# Substitutions in a minibinder against a G39P-domain protein

The target is a protein from Eubacteriales that contains a replicative helicase inhibitor G39P N-terminal domain. The site is a mostly helical surface near its N-terminus, with both charged and hydrophobic side chains.

Target sequence: MNTKEFAVFADRIKTAYPKDNLLATGDQMDWWYELLGDIPFQVAIMALKKYALSNKFPPAISDLRLYAADLMETRIPDADEAWGEVNMAVRRYGYMREAEALKSLSGPVRRAVERTGWQNICQSPYDQVNTLKAQFRGAYEAEQRRAVEFHKMPEHLKIEQAGIQPEAALPMMEDQK

Starting binder, 63 residues: MSKEEKFKKARKEFYDELIEDAKRKGQKELAEEVERLFEKGEYTPELRELASELIDKVYILNN

The predicted pose of the binder on its target:
């Protein structure tokens, strides 16, 4: 979500909870933008709608992040579902149609297949299938964790927690405040 | 520029872009109504409701 989208999202919060004087100051707007600004605008709007239908009181930042993460997580298959999706793609497209097969896979599944190797999966000898499934599961669970953590943790906090100075982010972050 | 002015400017820019996008996407009548209300009075409940409808039609895509 960019600054323009966030300003409008904040108005939606104030409209939903008009008596609570939410986000009344520029400091409050900056703080909420730091912690919510990495959420896609469409997801943030849907998370707010879902929260407001179920809750009388205004959301905290953590409530909005939880609802946004839940909306994103329901589209991430577990490792067994992901392996089933891969096997269906192998049956449908086969070795020669890699580009079409990869295009049919969800983002995390596709990336795990790219790390494991489409040709390795398609051409694996019968006695190596369990080893290959384990390699795929390891790659997929890493992608699944990245997808979940990305949606729960603001981007700038991930950088600060890692102790790495952002190459070009410091002046831009100061300018936004 | 103050933090409050920053977000007020950003909001205005969003609505200007929304109105132009909405006209291109066949929502001209609703876009013109939102534009008229925006000029008349800032951020009224009526404006916010119509703008929310327009946002849903133009940007959310799954209304």
């Amino acid at each position: 979500m960019n600054t323009k989208e966030f300003a409008v999202f904040a108005d939606r919060i104030k409209t939903a909870y008009p008596k609570d004087n939410l986000l009344a100051t520029g400091d409050q707007m900056d703080w909420w933008y730091e912690l919510l600004g990495d959420i896609p605008f469409q997801v943030a709007i849907m998370a707010l709608k879902k929260y407001a239908l179920s809750n009388k009181f205004p959301p905290a930042i953590s409530d909005l992040r939880l609802y946004a993460a839940d909306l994103m997580e329901t589209r991430i298959p577990d490792a067994d579902e992901a392996w089933g999706e891969v096997n269906m793609a192998v049956r449908r497209y086969g070795y020669m149609r890699e580009a079409e097969a990869l295009k049919s896979l969800s983002g995390p599944v596709r990336r795990a297949v790219e790390r494991t190797g489409w040709q390795n999966i398609c051409q694996s000898p019968y006695d190596q299938v369990n080893t290959l499934k384990a390699q795929f599961r390891g790659a997929y669970e890493a992608e699944q964790r990245r997808a979940v953590e990305f949606h729960k943790m603001p981007e700038h906090l991930k950088i600060e927690q890692a102790g790495i100075q952002p190459e070009a982010a410091l002046p831009m972050m100061e300018d936004q405040k | 520029m103050s933090k409050e002015e920053k977000f007020k400017k950003a909001r205005k820019e969003f609505y200007d872009e929304l109105i132009e996008d909405a006209k291109r996407k066949g929502q001209k009548e609703l876009a013109e109504e939102v534009e008229r209300l925006f000029e008349k009075g800032e951020y009224t409940p009526e404006l916010r409701e119509l703008a929310s409808e327009l946002i849903d039609k133009v940007y959310i895509l799954n209304n």

All structures and binding effects here are computed predictions, and none is an experimental measurement. Each candidate is built from and compared with the baseline, the best design so far.

## 1. Arg11Glu/Glu13Arg/Tyr15Lys

How does the binder fare with Arg11Glu/Glu13Arg/Tyr15Lys in its first helix?

Prediction: It scores far below the baseline, with no reliable placement on the target. Binder Arg11 forms a salt bridge with target Asp11, Glu13 lies against target Lys4, and Tyr15 grazes target Val8. Both charge reversals would bring like charges together, a plausible cause.

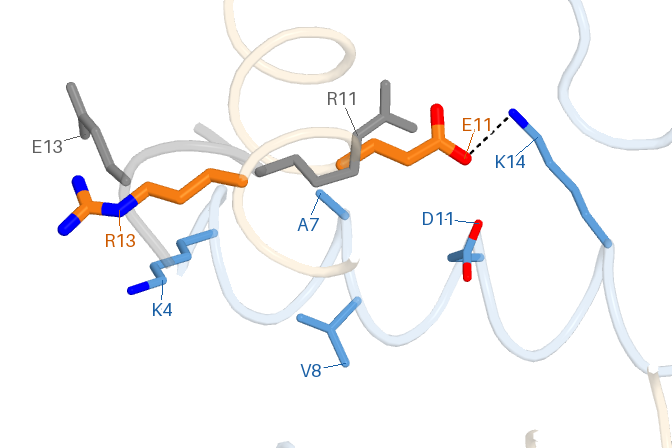
Arg11Glu and Glu13Arg near target Lys4 and Asp11, with old side chains gray, new ones orange and target residues blue. Throughout, dashed lines are the polar contacts of just the one model drawn; the discussion ignores those that don't recur across predictions.

## 2. Phe7Leu/Ser52Ala/Ile55Val

What follows from Phe7Leu/Ser52Ala/Ile55Val, in the first and third helices?

Prediction: The modelled interface deteriorates sharply, leaving the pose uncertain. Binder Phe7 packs against target Thr3, Phe6, Ala7, Met29 and Asp30, a patch that leucine may fill less well. Alanine cannot keep Ser52's hydrogen bond to target Arg12, and valine shortens the side chain touching target Phe41. These effects cannot be separated here.

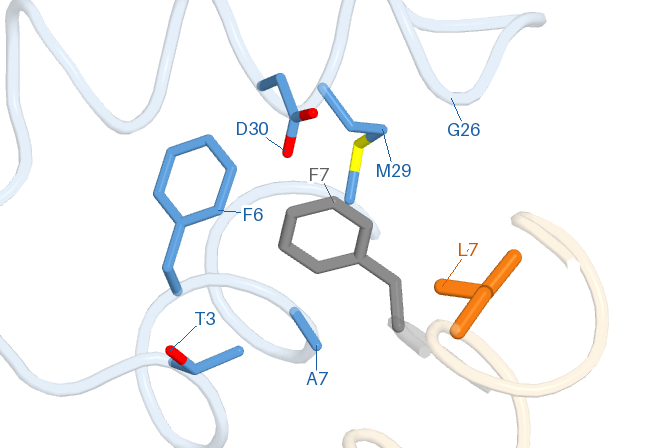
Phe7Leu, overlaid on the baseline pose, among target Thr3, Phe6, Met29 and Asp30.

## 3. Glu13Ala/Glu17Val/Tyr59Leu

Where does the more hydrophobic Glu13Ala/Glu17Val/Tyr59Leu rank?

Prediction: This candidate comes out far behind and cannot be docked with confidence. Binder Glu13 and Glu17 both touch target Lys4, Glu17 through a salt bridge, so the lysine loses its acidic neighbours. Tyr59 hydrogen-bonds to target Gln42 through its backbone, which leucine could in principle also do.

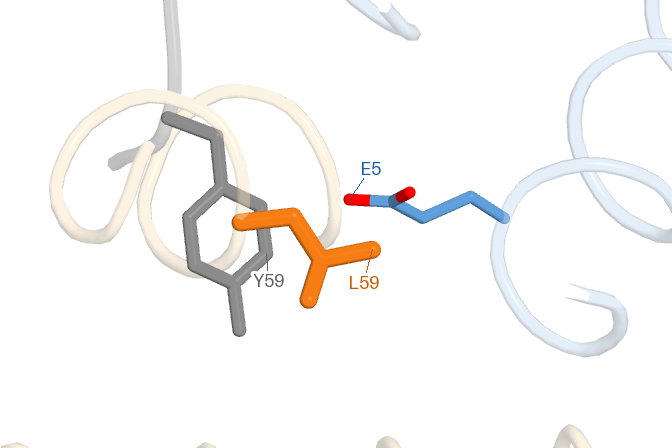
Tyr59Leu near target Glu5.

## 4. Phe14Asp/Arg48Tyr

What does Phe14Asp/Arg48Tyr do to the complex?

Prediction: The score falls far below the baseline, and no dependable pose emerges. Binder Phe14 rests on target Lys4, Glu5, Val8 and Phe41. Aspartate would replace that broad nonpolar contact with a charge near Glu5. This seems the likelier cause, since binder Arg48 only brushes target Thr15.

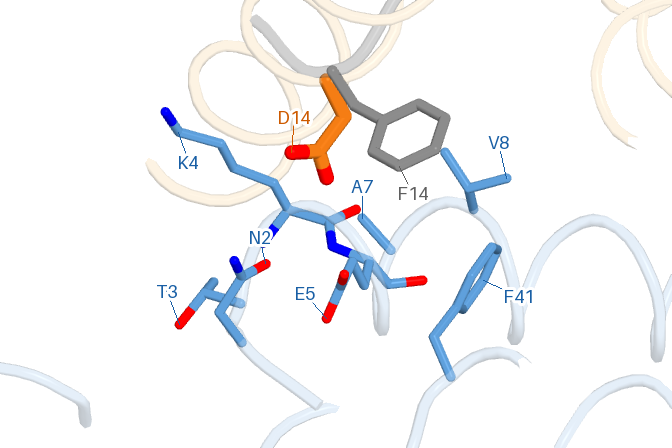
Phe14Asp, overlaid on the baseline pose, near target Lys4, Glu5, Val8 and Phe41.

## 5. Phe7His/Ala10Tyr/Ser52Gly

How does Phe7His/Ala10Tyr/Ser52Gly compare?

Prediction: It finishes far behind, without a trustworthy binding position. Histidine offers a smaller, more polar ring to the patch around target Phe6 and Met29. Binder Ala10 sits against target Thr3 and Lys4, where tyrosine may not fit. Glycine removes the hydrogen bond to target Arg12 and tends to weaken helices.

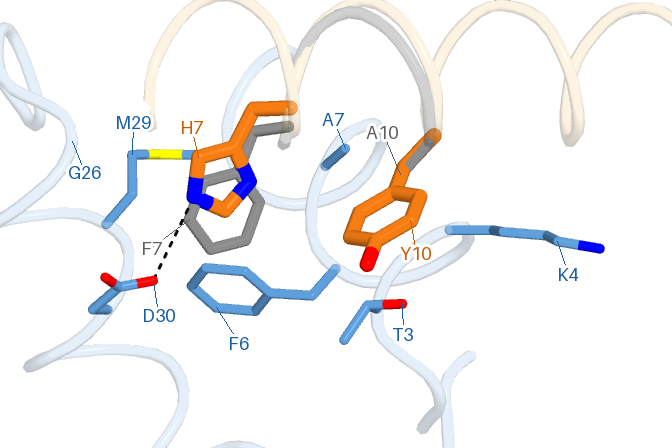
Phe7His and Ala10Tyr near target Thr3, Lys4, Phe6 and Met29.

## 6. Glu20Ala/Ile55Val

What happens with Glu20Ala/Ile55Val, in the first and third helices?

Prediction: The modelled interface improves greatly, and this candidate becomes the baseline. Binder position 20 has no lasting target contact before or after, and Val55 touches target Phe41 as isoleucine did.

The contacts change elsewhere. Binder Tyr59 trades its backbone hydrogen bond to target Gln42 for a hydrogen bond to Glu5 and packing on Glu5 and Phe41, while binder Phe14 leaves Phe41. The smaller valine may let the third helix settle differently, and alanine may stabilize the first, but neither substitution is tested alone. Ile55Val also appears in candidate 2, whose loss therefore probably involves its other substitutions.

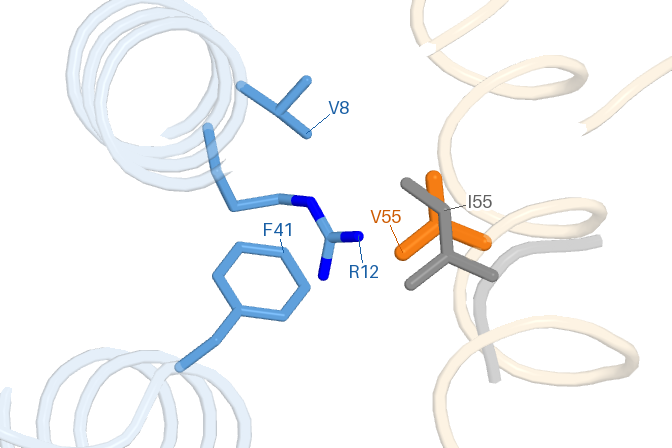
Ile55Val near target Val8, Arg12 and Phe41.

## 7. Tyr15Ser/Ser52Leu

What is the effect of Tyr15Ser/Ser52Leu?

Prediction: It scores far below the new baseline, and its placement is unresolved. Binder Tyr15 now packs on target Val8, which serine would struggle to reach. Binder Ser52 touches and hydrogen-bonds to target Arg12, whereas leucine is bulkier and has no hydroxyl.

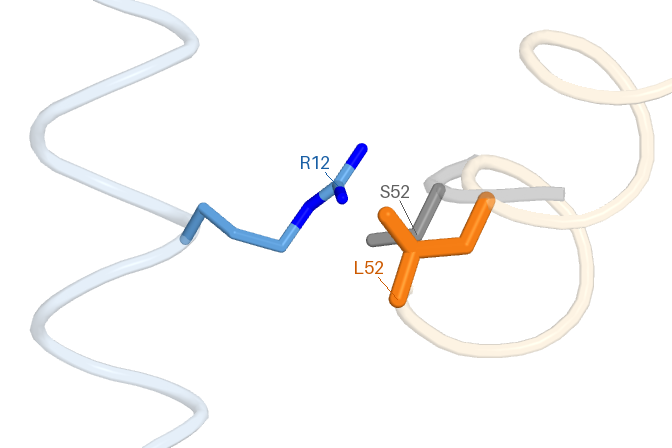
Ser52Leu, overlaid on the baseline pose, beside target Arg12.

## 8. Phe7Glu/Ala10Gly

How does the first helix respond to Phe7Glu/Ala10Gly?

Prediction: The modelled interface deteriorates severely, with no convincing pose. Glutamate would put a negative charge where binder Phe7 meets target Phe6, Met29 and the acidic Asp30. Glycine removes the methyl group touching target Thr3 and Lys4 and may loosen the helix.

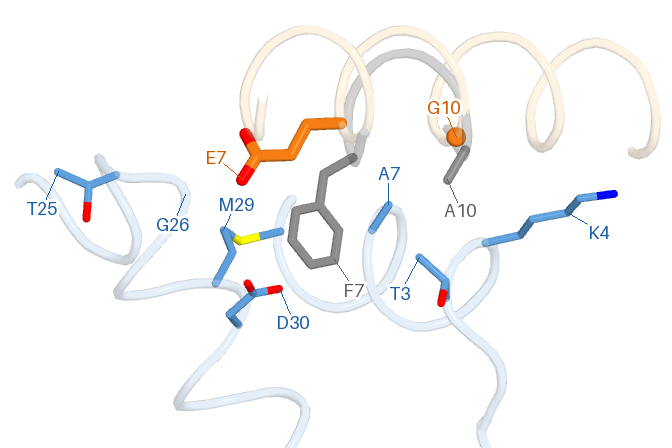
Phe7Glu and Ala10Gly, overlaid on the baseline pose, near target Thr3, Lys4, Met29 and Asp30.

## 9. Lys3Tyr/Asp56Trp

What comes of Lys3Tyr/Asp56Trp, which makes two charged residues aromatic?

Prediction: The candidate lands far behind and has no well-defined docking position. Binder Lys3, in the N-terminal loop, forms salt bridges with target Asp27 and Asp30. Asp56, in the third helix, does so with target Arg12 and Lys49. Neutral rings cannot keep these pairings, which probably explains the loss.

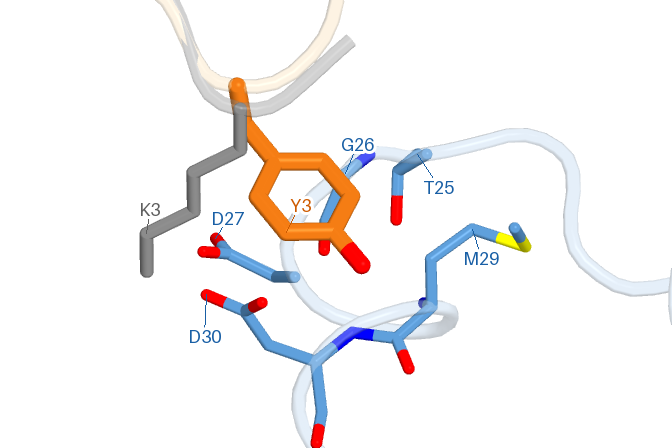
Lys3Tyr, overlaid on the baseline pose, near target Gly26, Asp27 and Asp30.

## 10. Lys3Arg/Glu13Tyr

Where does Lys3Arg/Glu13Tyr leave the design?

Prediction: It scores far below the baseline, with the pose in doubt. Arginine keeps the positive charge facing target Asp27 and Asp30, though with a different shape. Tyrosine removes the salt bridge that binder Glu13 makes with target Lys4 in this baseline. Either could be responsible.

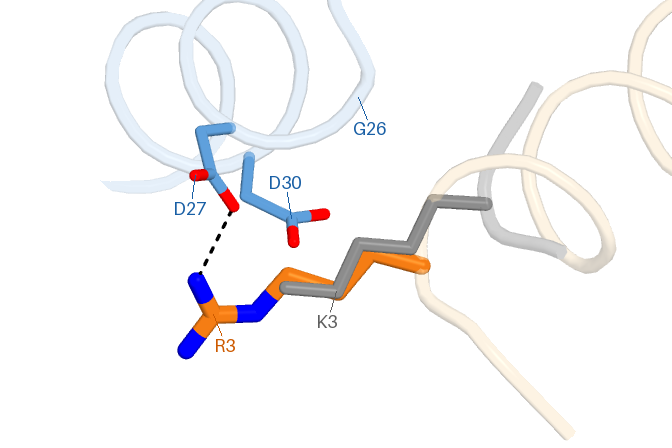
Lys3Arg near target Gly26, Asp27 and Asp30.

## 11. Ala10Trp/Arg11Ile/Glu13Tyr

How does Ala10Trp/Arg11Ile/Glu13Tyr fare in the first helix?

Prediction: It comes out far behind, with no credible arrangement of the complex. Tryptophan may crowd target Thr3 and Lys4, where alanine fits. The other substitutions remove binder Arg11's salt bridge to target Asp11 and Glu13's to target Lys4.

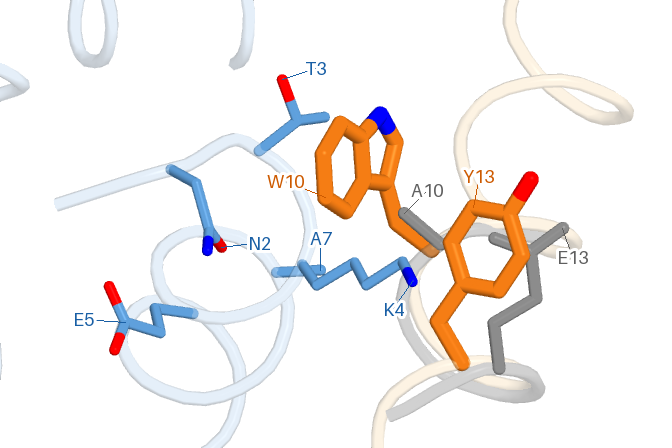
Ala10Trp and Glu13Tyr, overlaid on the baseline pose, near target Thr3 and Lys4.

## 12. Phe7Trp/Phe38His/Glu49Gly

What results from Phe7Trp/Phe38His/Glu49Gly, with one substitution in each helix?

Prediction: The candidate scores above the baseline and replaces it. Binder Trp7 keeps phenylalanine's packing on target Thr3, Phe6 and Met29, adds Ala7 and Tyr33, and hydrogen-bonds to Asp30. A large ring with an NH donor suits a nonpolar patch edged by an acid. Binder positions 38 and 49 make no stable target contact either way, so Trp7 is the likeliest contributor, though it is not isolated.

The pose also shifts. Binder Phe14 regains target Phe41 and Glu17 packs on target Lys4, while Glu13 loses its salt bridge to that lysine and binder Tyr43 leaves target Asp11.

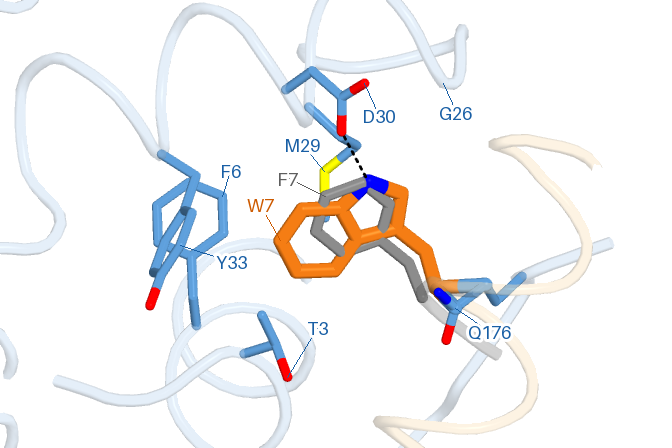
Phe7Trp, with the earlier binder overlaid on the new pose, among target Phe6, Met29, Asp30 and Tyr33.

## 13. Gly49Phe/Leu61Glu

What does Gly49Phe/Leu61Glu do in the third helix?

Prediction: It scores about level with the baseline, which is retained. The pose moves, but neither binder position holds a target contact before or after, which may be why such different side chains are tolerated.

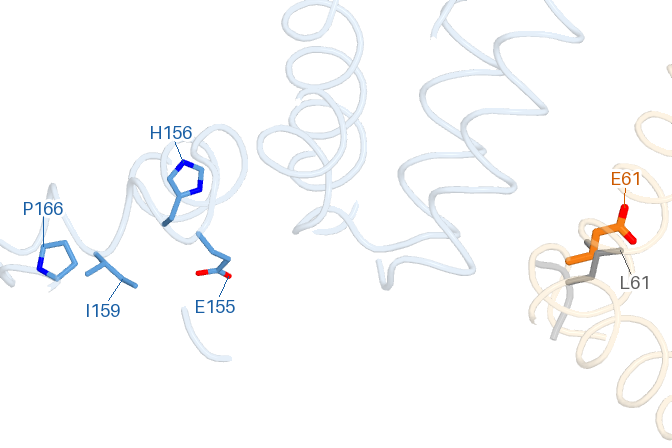
Leu61Glu near target Glu155, His156 and Ile159.

## 14. Glu17Val/Leu18Ala/Glu42Ser

How does Glu17Val/Leu18Ala/Glu42Ser, in the first helix and a loop, compare?

Prediction: The modelled interface deteriorates. Valine loses binder Glu17's packing and salt bridge with target Lys4, while positions 18 and 42 remain without regular target contact. In the shifted pose, binder Glu13 pairs with Lys4 and Tyr59's backbone bonds to target Gln42. However, binder Ala10 leaves target Thr3, and Arg48 loses a hydrogen bond to target Thr15. The new contacts apparently do not compensate.

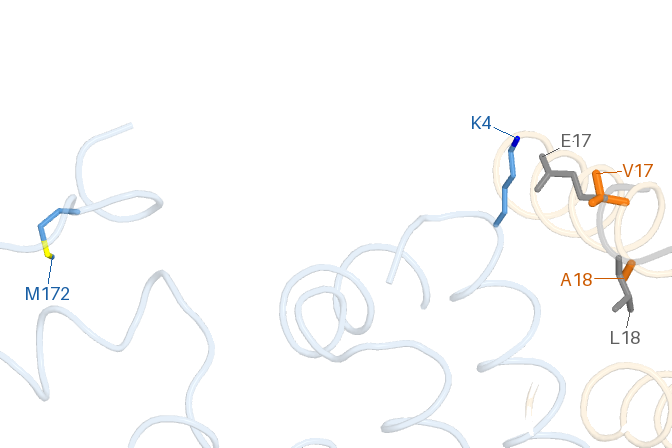
Glu17Val and Leu18Ala with target Lys4 and Met172.

## 15. Leu50Tyr/Ala51Ile

What follows when Leu50Tyr/Ala51Ile enlarges neighbouring residues in the third helix?

Prediction: This candidate comes out far behind. Neither position consistently touches the target in either design, so the effect is probably indirect, perhaps through the binder's own packing. As the pose shifts, binder Arg48 loses its hydrogen bond to target Thr15 and Val55 leaves target Phe41, although Ser52 gains packing on target Arg12 and Tyr59 on Phe41.

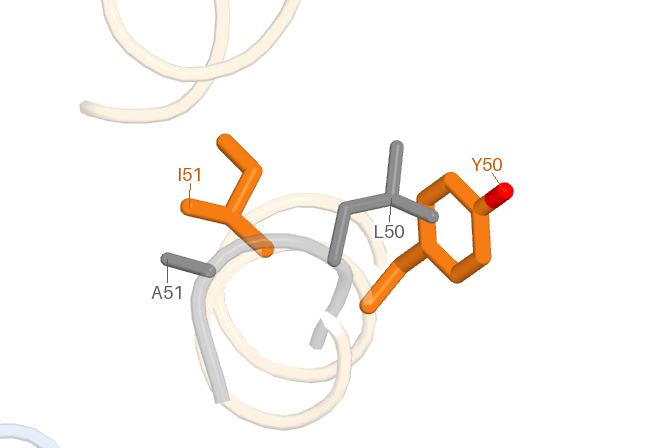
Leu50Tyr and Ala51Ile, with the earlier binder overlaid on the new pose and no target residue close enough to draw.

## 16. Glu4Tyr/Ala10Ser/Ile60Gln

What is the outcome of Glu4Tyr/Ala10Ser/Ile60Gln?

Prediction: The score drops far below the baseline, and the binder's position is uncertain. Tyrosine may disrupt binder Glu4's hydrogen bond to the backbone of target Gly26. Serine adds polarity against target Thr3 and Lys4. Binder Ile60 packs on target Gln42, Ile45 and Met46, a largely nonpolar surface that glutamine probably suits less well.

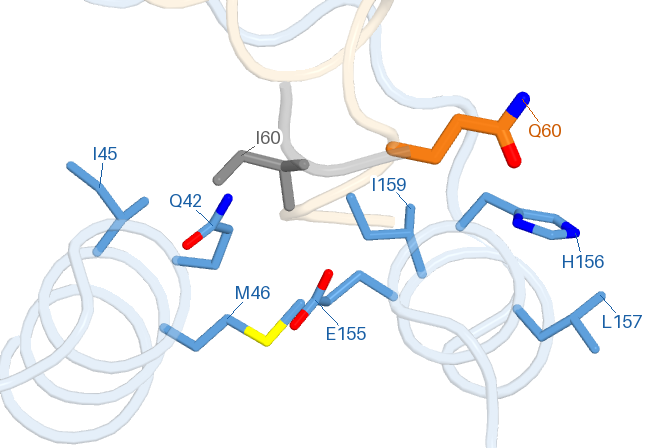
Ile60Gln, overlaid on the baseline pose, near target Gln42, Ile45 and Met46.

## 17. Ser2Trp/Arg11Lys

How does Ser2Trp/Arg11Lys, in the N-terminal loop and first helix, rank?

Prediction: It comes out behind the baseline, in a shifted pose. Binder Lys11 keeps arginine's packing and salt bridge with target Asp11, and position 2 makes no persistent target contact as either residue. The contacts do not explain the loss.

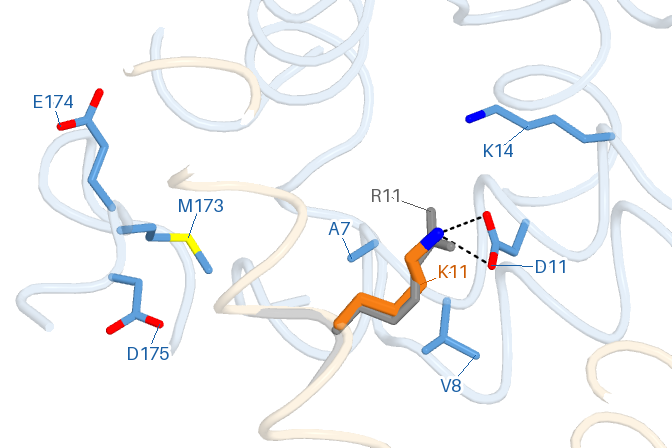
Arg11Lys near target Ala7, Val8, Asp11 and Lys14.

## What the target wants from a binder

The best design is candidate 12, which carries Phe7Trp/Glu20Ala/Phe38His/Glu49Gly/Ile55Val. It scores far above the start, and its interface is predicted with confidence.

Final sequence: MSKEEKWKKARKEFYDELIADAKRKGQKELAEEVERLHEKGEYTPELRGLASELVDKVYILNN

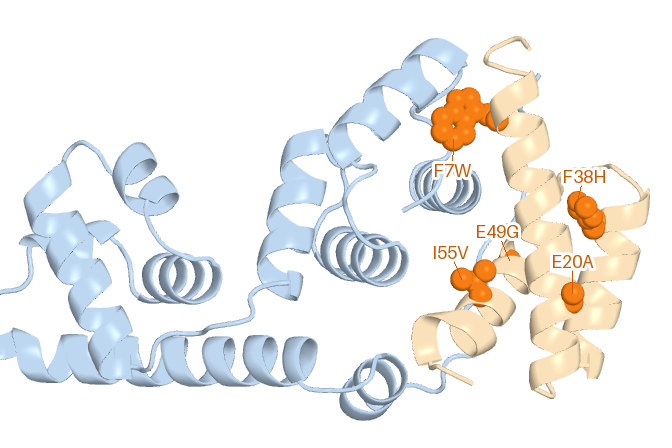
The final complex, with the target pale blue, the binder pale orange and side chains that differ from the start as orange spheres.

Every candidate combines substitutions, so preferences at single positions are inferences. The predictions favor a large aromatic at binder position 7, with tryptophan reaching target Phe6, Met29 and Tyr33 and bonding to Asp30. They also favor small Ala10 against target Thr3 and Lys4, aromatic Phe14 and Tyr15 over target Val8, Val55 on target Phe41, and Ile60 on target Ile45 and Met46.

Around this packing, they favor complementary charges: binder Lys3 and Lys6 facing target Asp27 and Asp30, Arg11 facing target Asp11, Glu13 and Glu17 beside target Lys4, and Asp56 facing target Arg12 and Lys49. Binder Glu4 and Arg48 add hydrogen bonds to target Gly26 and Thr15.

The predictions disfavor candidates that reverse or remove these charges, shrink the aromatics, put bulk at position 10 or replace Ser52. Enlarging positions 50 and 51 together is also disfavored, even though neither makes a lasting contact with the target.